The target is a DUF2867 domain-containing protein.

Target sequence: MNIAALPRIDEHMTVVAAEGGAVWHALGETLEQSFGRPRSTRYARLVGVADRTASGPRPLAAGSAFPGFRVADAVPGRELVLVGRHHFSTYALVFRLEEATPGRTRLRAEARARFPGPGGALYRLLVIGTGAHALLTGRLLAAVRRRAEQVR

Starting binder sequence: MSLREQLRVFAAVLEAWREVLEYERRRAERRARGEDEDDEEEEEEEREEEADVIELFPHMFYAPGRLQ

Computed backbone of the complex, before any changes:
């Protein structure tokens, strides 16, 4: 998949009081804990979710998979690229780490996606236009930050 | 994908969004009260609730597989 061809949706960032290795580890654990969690019956009923298909290498590397995503590329301590596709969207979520100052790491999450057709346009409105994607991305980064800073 | 299937997906997205909004409302209420956030057990419960909401992320926005 050529992620550069996907339109950019948004970018979120946070500065984490931890070194890049610790932030990388926390990112992987947060994704495993949140994206790979067994679904509760309550949440499954609410959202109509298909069974999970978590598979591939752990720690996360190219070929690792979660429900809805696979890891297209992983450069430990620097970049993690998640990609996926369904009926309404083709999408990528790119995490990048860089040193902000000694002992502090800047963590960025960039979302890219296309939403083809009228169904895709409506889906985009419901998930992007409402602000739901931005809110949940912020929650995800906060969880990574908390985990990374808690371990240090 | 049939119209019925598409409407079912959109309804599921709306329900997931409603759950996220309810979580944010509860979180805002806890913050307004302040002192309950010092409780280590409450902090653990908040982390679990946050993880439950973040779990909606891949299913709500990047719905896989069966919803093609």
């Amino acid at each position: 998949m050529n992620i550069a061809a996907l339109p950019r949706i948004d970018e979120h960032m946070t500065v984490v009081a931890a070194e890049g290795g610790a932030v990388w580890h926390a990112l992987g654990e947060t994704l495993e804990q949140s994206f790979g969690r067994p679904r509760s019956t309550r949440y499954a009923r609410l959202v109509g979710v298909a069974d999970r298909t978590a598979s591939g290498p752990r720690p996360l590397a190219a070929g690792s998979a979660f429900p809805g995503f696979r890891v297209a590329d992983a450069v430990p301590g620097r970049e993690l690229v998640l990609v996926g596709r369904h009926h309404f969207s083709t999408y990528a979520l790119v995490f990048r780490l860089e040193e902000a100052t000694p002992g502090r790491t800047r963590l960025r999450a960039e979302a890219r996606a296309r939403f083809p057709g009228p169904g895709g346009a409506l889906y985009r409105l419901l998930v992007i236009g409402t602000g739901a994607h931005a809110l949940l991305t912020g929650r995800l980064l906060a969880a990574v930050r908390r985990r990374a800073e808690q371990v240090r | 994908m049939s119209l019925r299937e598409q409407l079912r997906v959109f309804a599921a997205v709306l329900e997931a969004w409603r759950e996220v909004l309810e979580y944010e409302r509860r979180r805002a209420e806890r913050r307004a009260r302040g002192e309950d956030e010092d409780d280590e057990e409450e902090e653990e419960e908040e982390r679990e609730e946050e993880a439950d909401v973040i779990e909606l992320f891949p299913h709500m926005f990047y719905a896989p597989g069966r919803l093609q």

Every structure and outcome here comes from computer prediction, not from measurement.

## Variant 1

In the binder's first helix, Q6 rests against the target's F88. Which direction does predicted binding move with Q6W?

Downward. No reliable bound arrangement emerges, perhaps because tryptophan is too bulky here. The starting design stays.

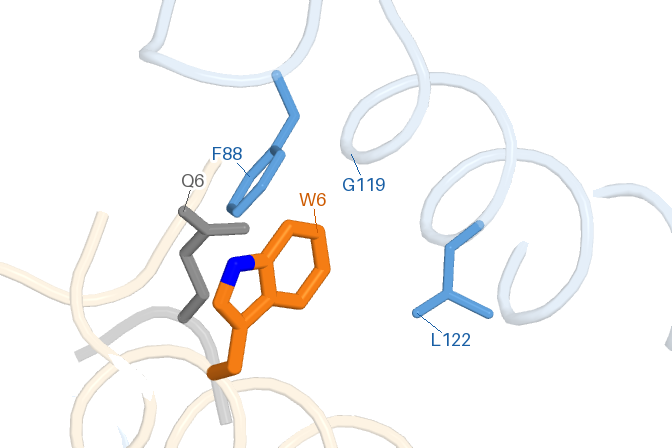
Q6W near the target's F88, G119 and L122, with the old side chain gray, the new one orange and target residues blue. Dashes in these pictures mark polar contacts in a single prediction; the text counts only contacts that most of the models share.

## Variant 2

E55, in the second helix, touches the target's S34 and forms a salt bridge with R39. What would you expect E55Q to do to predicted binding, if anything?

Probably nothing. The binder shifts, and glutamine meets R37 and hydrogen-bonds to R39's backbone, possibly offsetting the lost charge pair. The edit is set aside.

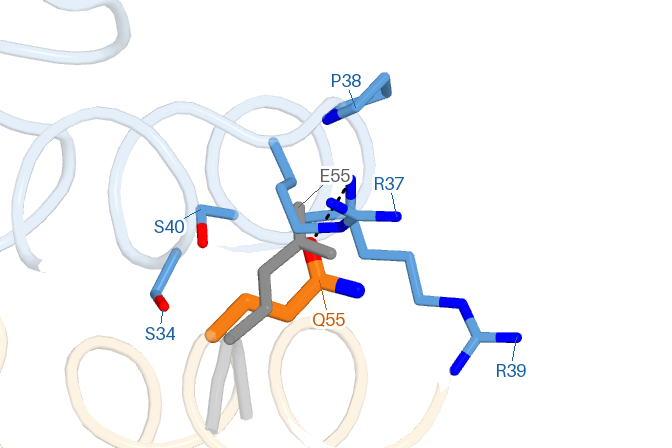
E55Q with the target's S34, R37 and R39.

## Variant 3

The first helix's E19 forms a salt bridge with the target's R42. Is modelled binding diminished in the E19D variant?

No, it is about the same. The shorter aspartate makes no lasting contact, suggesting the bridge is dispensable. E19 stays.

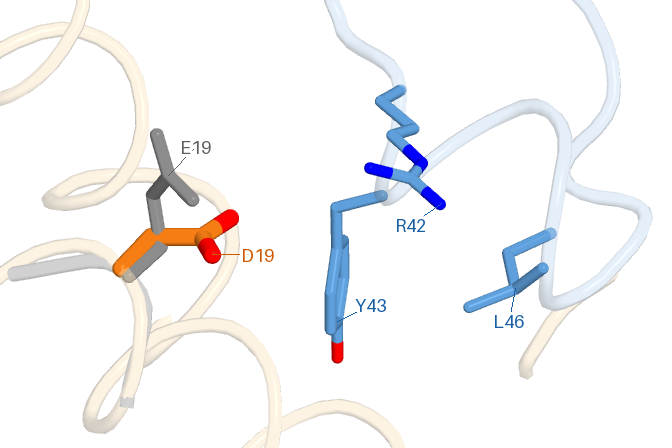
E19D with the target's R42, Y43 and L46.

## Variant 4

F61, late in the second helix, touches the target's V127 and H133, and its backbone hydrogen-bonds to H86. Which way does predicted binding move with F61V?

Nowhere; it stays flat. Valine loses that packing, but its backbone bonds to both H86 and Y123, which may compensate. The edit is not kept.

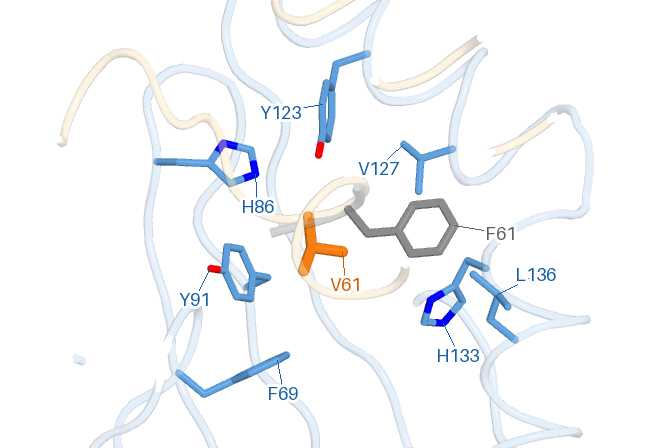
F61V with the target's H86, Y123, V127 and H133.

## Variant 5

Binder E55 pairs with the target's R39, which H59, a turn along the helix, also touches. What would you expect of predicted binding with E55Q+H59K?

It strengthens, making this the best design so far. Q55 hydrogen-bonds to the target backbone at Q33, R37 and R39, and K59 to that of V47. Since E55Q alone was neutral, the gain probably comes from the long lysine or from the combination.

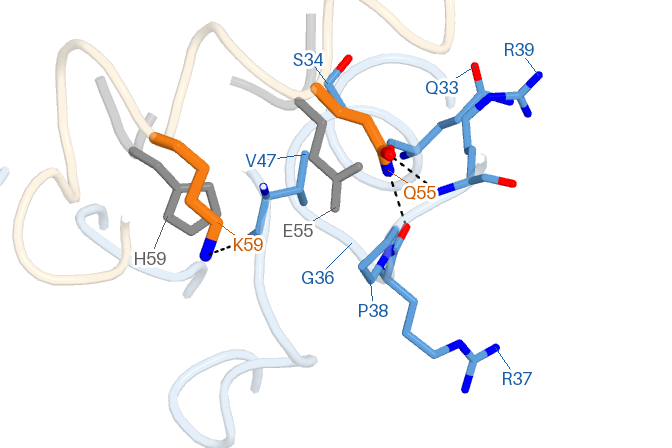
E55Q+H59K with the target's Q33, R37, R39 and V47.

## Variant 6

The first helix's W17 lies against the target's T130, G131, A132 and L135, while the backbone of binder M60 bonds to Y123. Is modelled binding diminished with W17L+M60W?

Yes, greatly, and the pair is dropped. The binder has no dependable placement. Losing a broad ring at 17 or adding bulk at 60 could each be responsible.

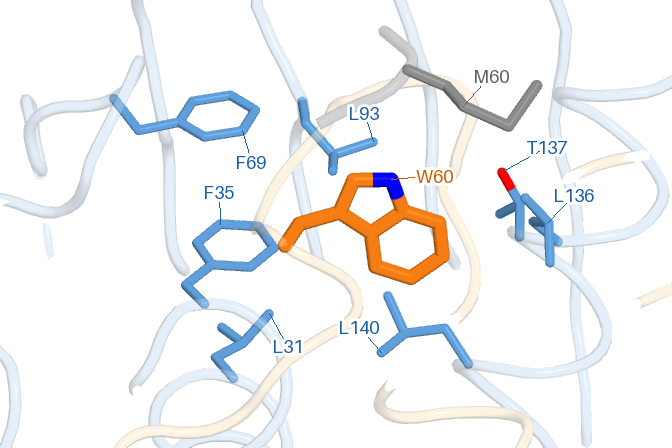
M60W, laid onto the earlier design's pose, with the target's F35, F69, L93 and L136.

## Variant 7

R66, in the binder's tail, forms a salt bridge with the target's D51. Where does predicted binding go with R66Q?

It holds level. Glutamine hydrogen-bonds to D51, apparently an adequate substitute. R66 is retained.

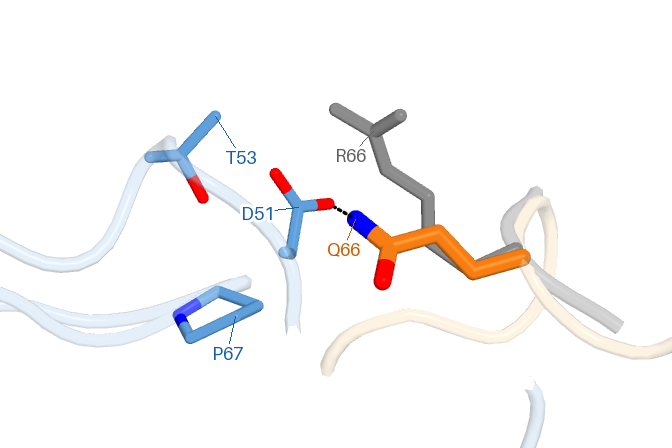
R66Q with the target's D51, T53 and P67.

## Variant 8

P58, in the second helix, contacts the target's F35. What might P58M do to predicted binding?

It strengthens it, and the edit is carried forward. Methionine reaches S34 and F69. Its flexible, nonpolar chain may suit this aromatic patch, and removing proline may relax the helix.

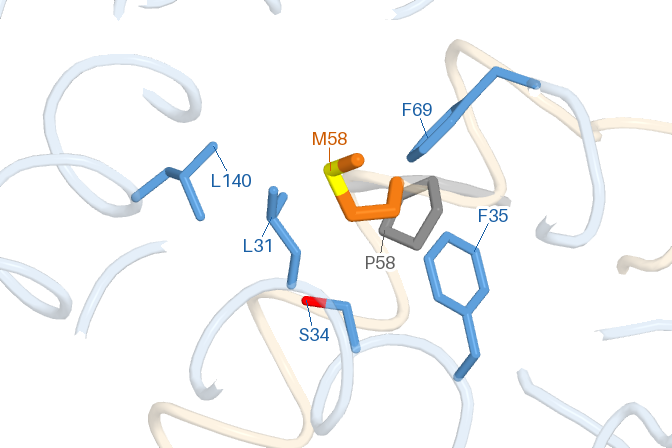
P58M with the target's S34, F35 and F69.

## Variant 9

Next door, binder F57 sits against the target's L136, T137 and L140. Does F57L diminish modelled binding?

No; it enhances it, and L57 joins the best design so far. Leucine settles against A132, L135 and L136, where a smaller hydrophobic group seems to fit better than a ring.

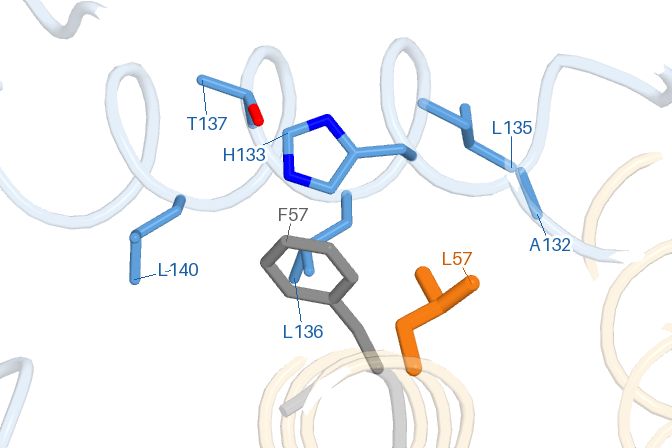
F57L with the target's A132, L135, L136 and L140.

## Variant 10

Binder F61 now touches the target's F115, V127, I128 and H133, with backbone bonds to H86 and Y123. Which direction does predicted binding take with F61I?

Upward, and the edit is kept. Isoleucine preserves both bonds and nestles among V127, A132, H133 and L136. It may fill space that the shorter valine could not, though valine was tried in an earlier design.

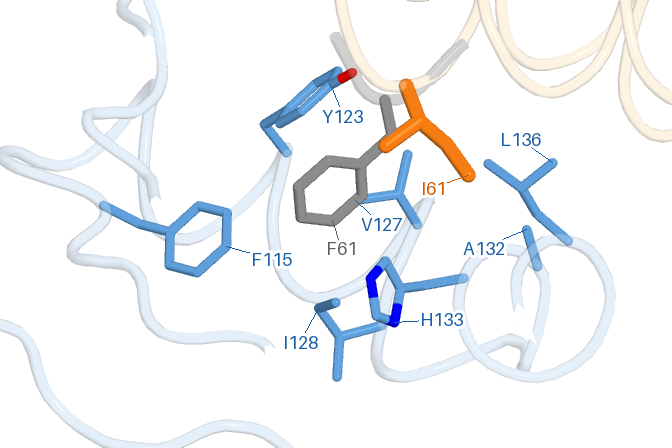
F61I with the target's V127, A132, H133 and L136.

## Variant 11

Binder L57 contacts the target's A132, L135 and L136. What would you expect L57H to do to predicted binding?

It weakens it, so leucine stays. Histidine keeps those neighbours and adds a hydrogen bond to A132's backbone, but that probably fails to repay burying a polar ring in a greasy patch.

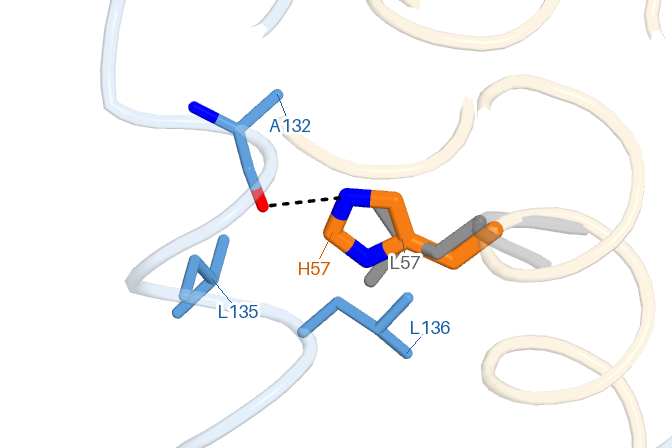
L57H with the target's A132, L135 and L136.

## Variant 12

L56, in the second helix, leans on the target's Y43, L46 and V47. Is modelled binding diminished in the L56N variant?

Yes, sharply, and the edit is discarded. Asparagine holds no stable contact, and the first helix loses its salt bridges to the target's R42 and R45. Leucine likely acts as a hydrophobic anchor.

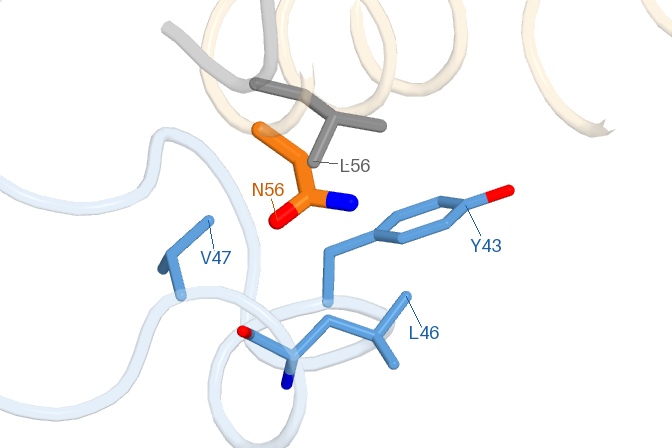
L56N with the target's Y43, L46 and V47.

## Variant 13

The first helix's E24 touches the target's L135 and pairs with R139, while binder M58 contacts S34, F35 and L136. Which way does predicted binding move with E24Q+M58H?

Hardly at all, and neither edit is kept. Q24 retains L135 without the salt bridge, while H58 touches F35 and hydrogen-bonds to P67's backbone. Both may be tolerated, or their effects may cancel.

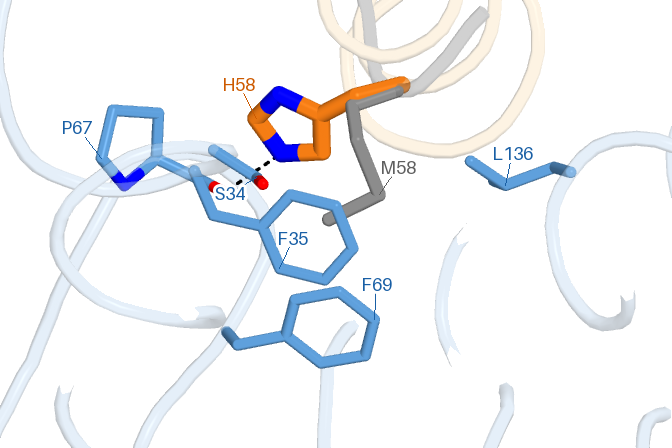
M58H with the target's S34, F35, P67 and L136.

## Variant 14

E22, in the first helix, only grazes the target's R42. What would E22A do to predicted binding, if anything?

Essentially nothing. Alanine makes no lasting contact, but there was presumably little to lose. E22 remains.

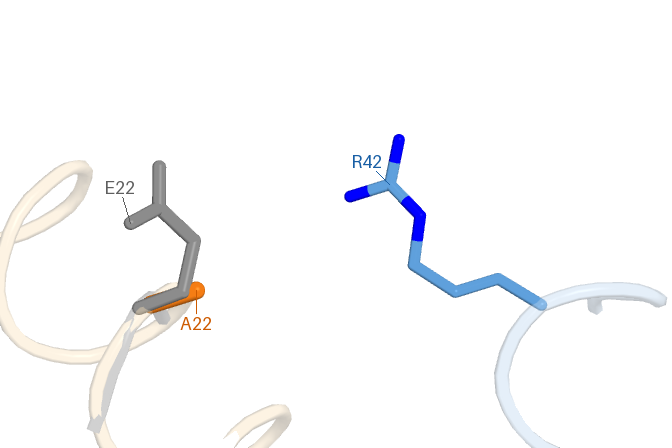
E22A with the target's R42.

## Variant 15

The tail's R66 still forms its salt bridge with the target's D51. Does R66H reduce modelled binding?

No, it is undiminished, though the edit is not adopted. Like glutamine, histidine hydrogen-bonds to D51, so a full positive charge seems unnecessary.

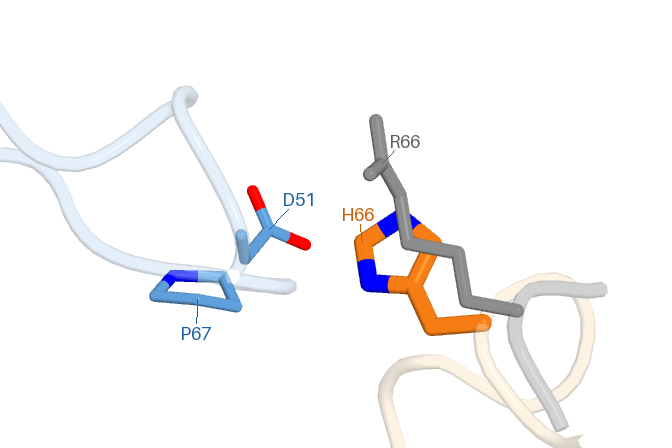
R66H with the target's D51 and P67.

## Variant 16

Binder Q6 now touches the target's H87 and F88. Which direction does predicted binding move with Q6E?

It stays flat, and Q6 is retained. Glutamate keeps both contacts and hydrogen-bonds to H87. Given the tryptophan result, size may matter more here than charge.

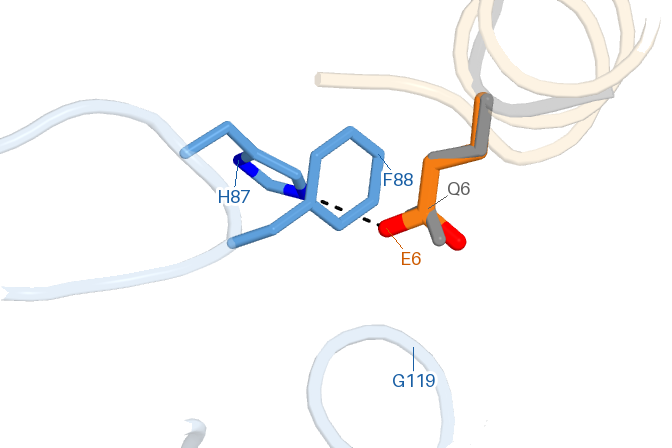
Q6E with the target's H87, F88 and G119.

## Variant 17

The first helix's V13 touches the target's L126, while the second helix's E50 contacts R139 and pairs with R146. What would you expect of predicted binding with V13H+E50R?

Little changes, and the pair is set aside. H13 adds a hydrogen bond to L126's backbone, while R50 sits beside the like-charged R146. A gain might mask a penalty, but the contacts cannot settle that.

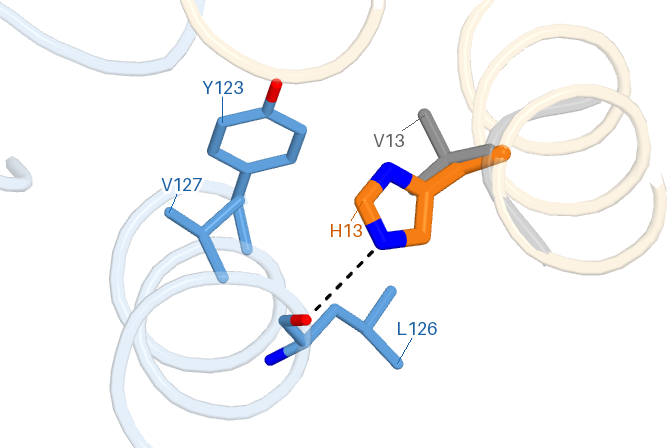
V13H with the target's Y123, L126 and V127.

## Variant 18

Binder E19 pairs with the target's R42 and touches L46. Is modelled binding diminished with E19L?

No, it is much the same. Leucine moves against Y43, and binder E49 takes up the bridge to R42. As with aspartate, the glutamate appears replaceable, but it stays.

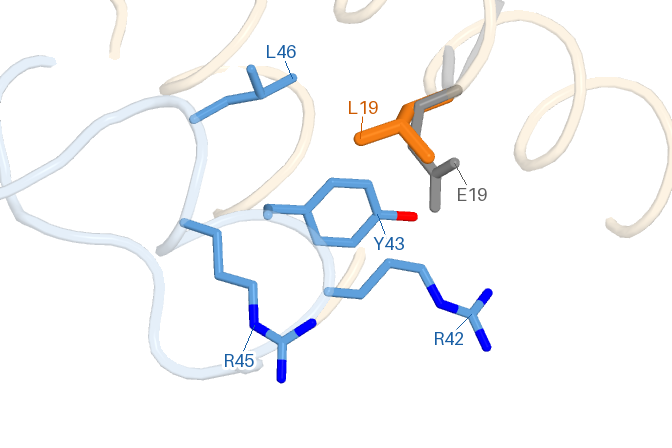
E19L with the target's R42, Y43 and L46.

## Variant 19

Binder E50 touches the target's R139 and forms a salt bridge with R146. Where does predicted binding go with E50Q?

It remains level, and the edit is not kept. Glutamine still touches R139 and hydrogen-bonds to R146, which seems to serve equally well.

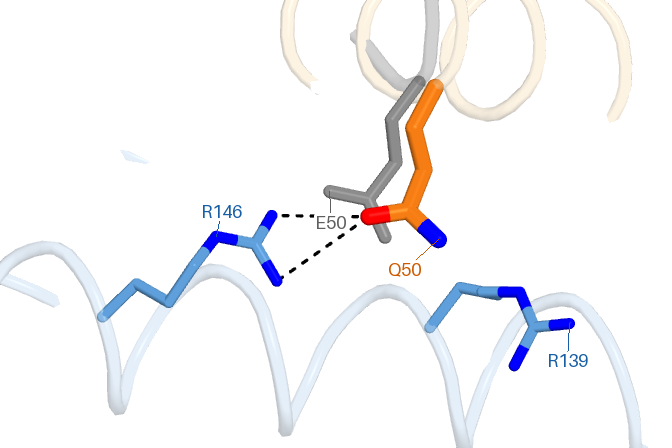
E50Q with the target's R139 and R146.

## The resulting design

The best design overall is variant 10, carrying E55Q+F57L+P58M+H59K+F61I. It is predicted to bind far better than the start, with a confidently modelled interface.

Final binder sequence: MSLREQLRVFAAVLEAWREVLEYERRRAERRARGEDEDDEEEEEEEREEEADVIQLLMKMIYAPGRLQ

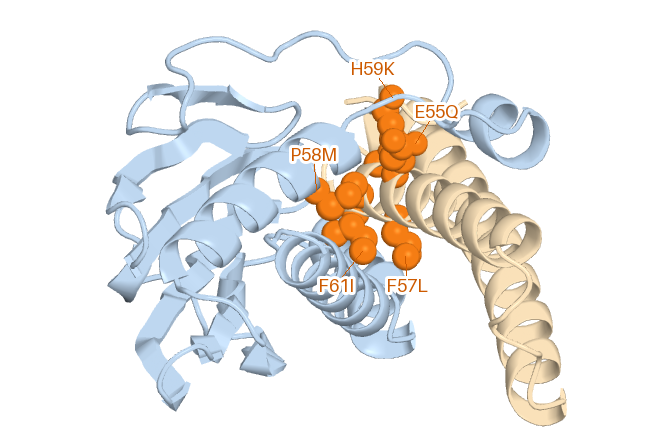
The whole final complex, with the target pale blue, the binder pale orange and side chains that differ from the start as orange spheres.

## What this target wants

The predictions favor nonpolar, mostly aliphatic side chains along binder positions 56 to 61. Leucine at 56 covers the target's Y43, L46 and V47, leucine at 57 meets A132, L135 and L136, and isoleucine at 61 fits beside V127 and H133. At 58, by the target's F35, methionine is preferred to proline. Glutamine at 55 and lysine at 59, taken together, supply hydrogen bonds to the target's backbone.

Binder F10, W17 and Y62 also make broad contacts in the model, around the target's F88, L135 and Y91 respectively, though none was changed on its own. Salt bridges from binder positions 19, 50 and 66 appear optional.

The predictions argue against asparagine at 56, histidine at 57, tryptophan at 6 and the combination W17L+M60W. Overall, they favor a well-fitted hydrophobic centre edged with hydrogen bonds over any single charge pair.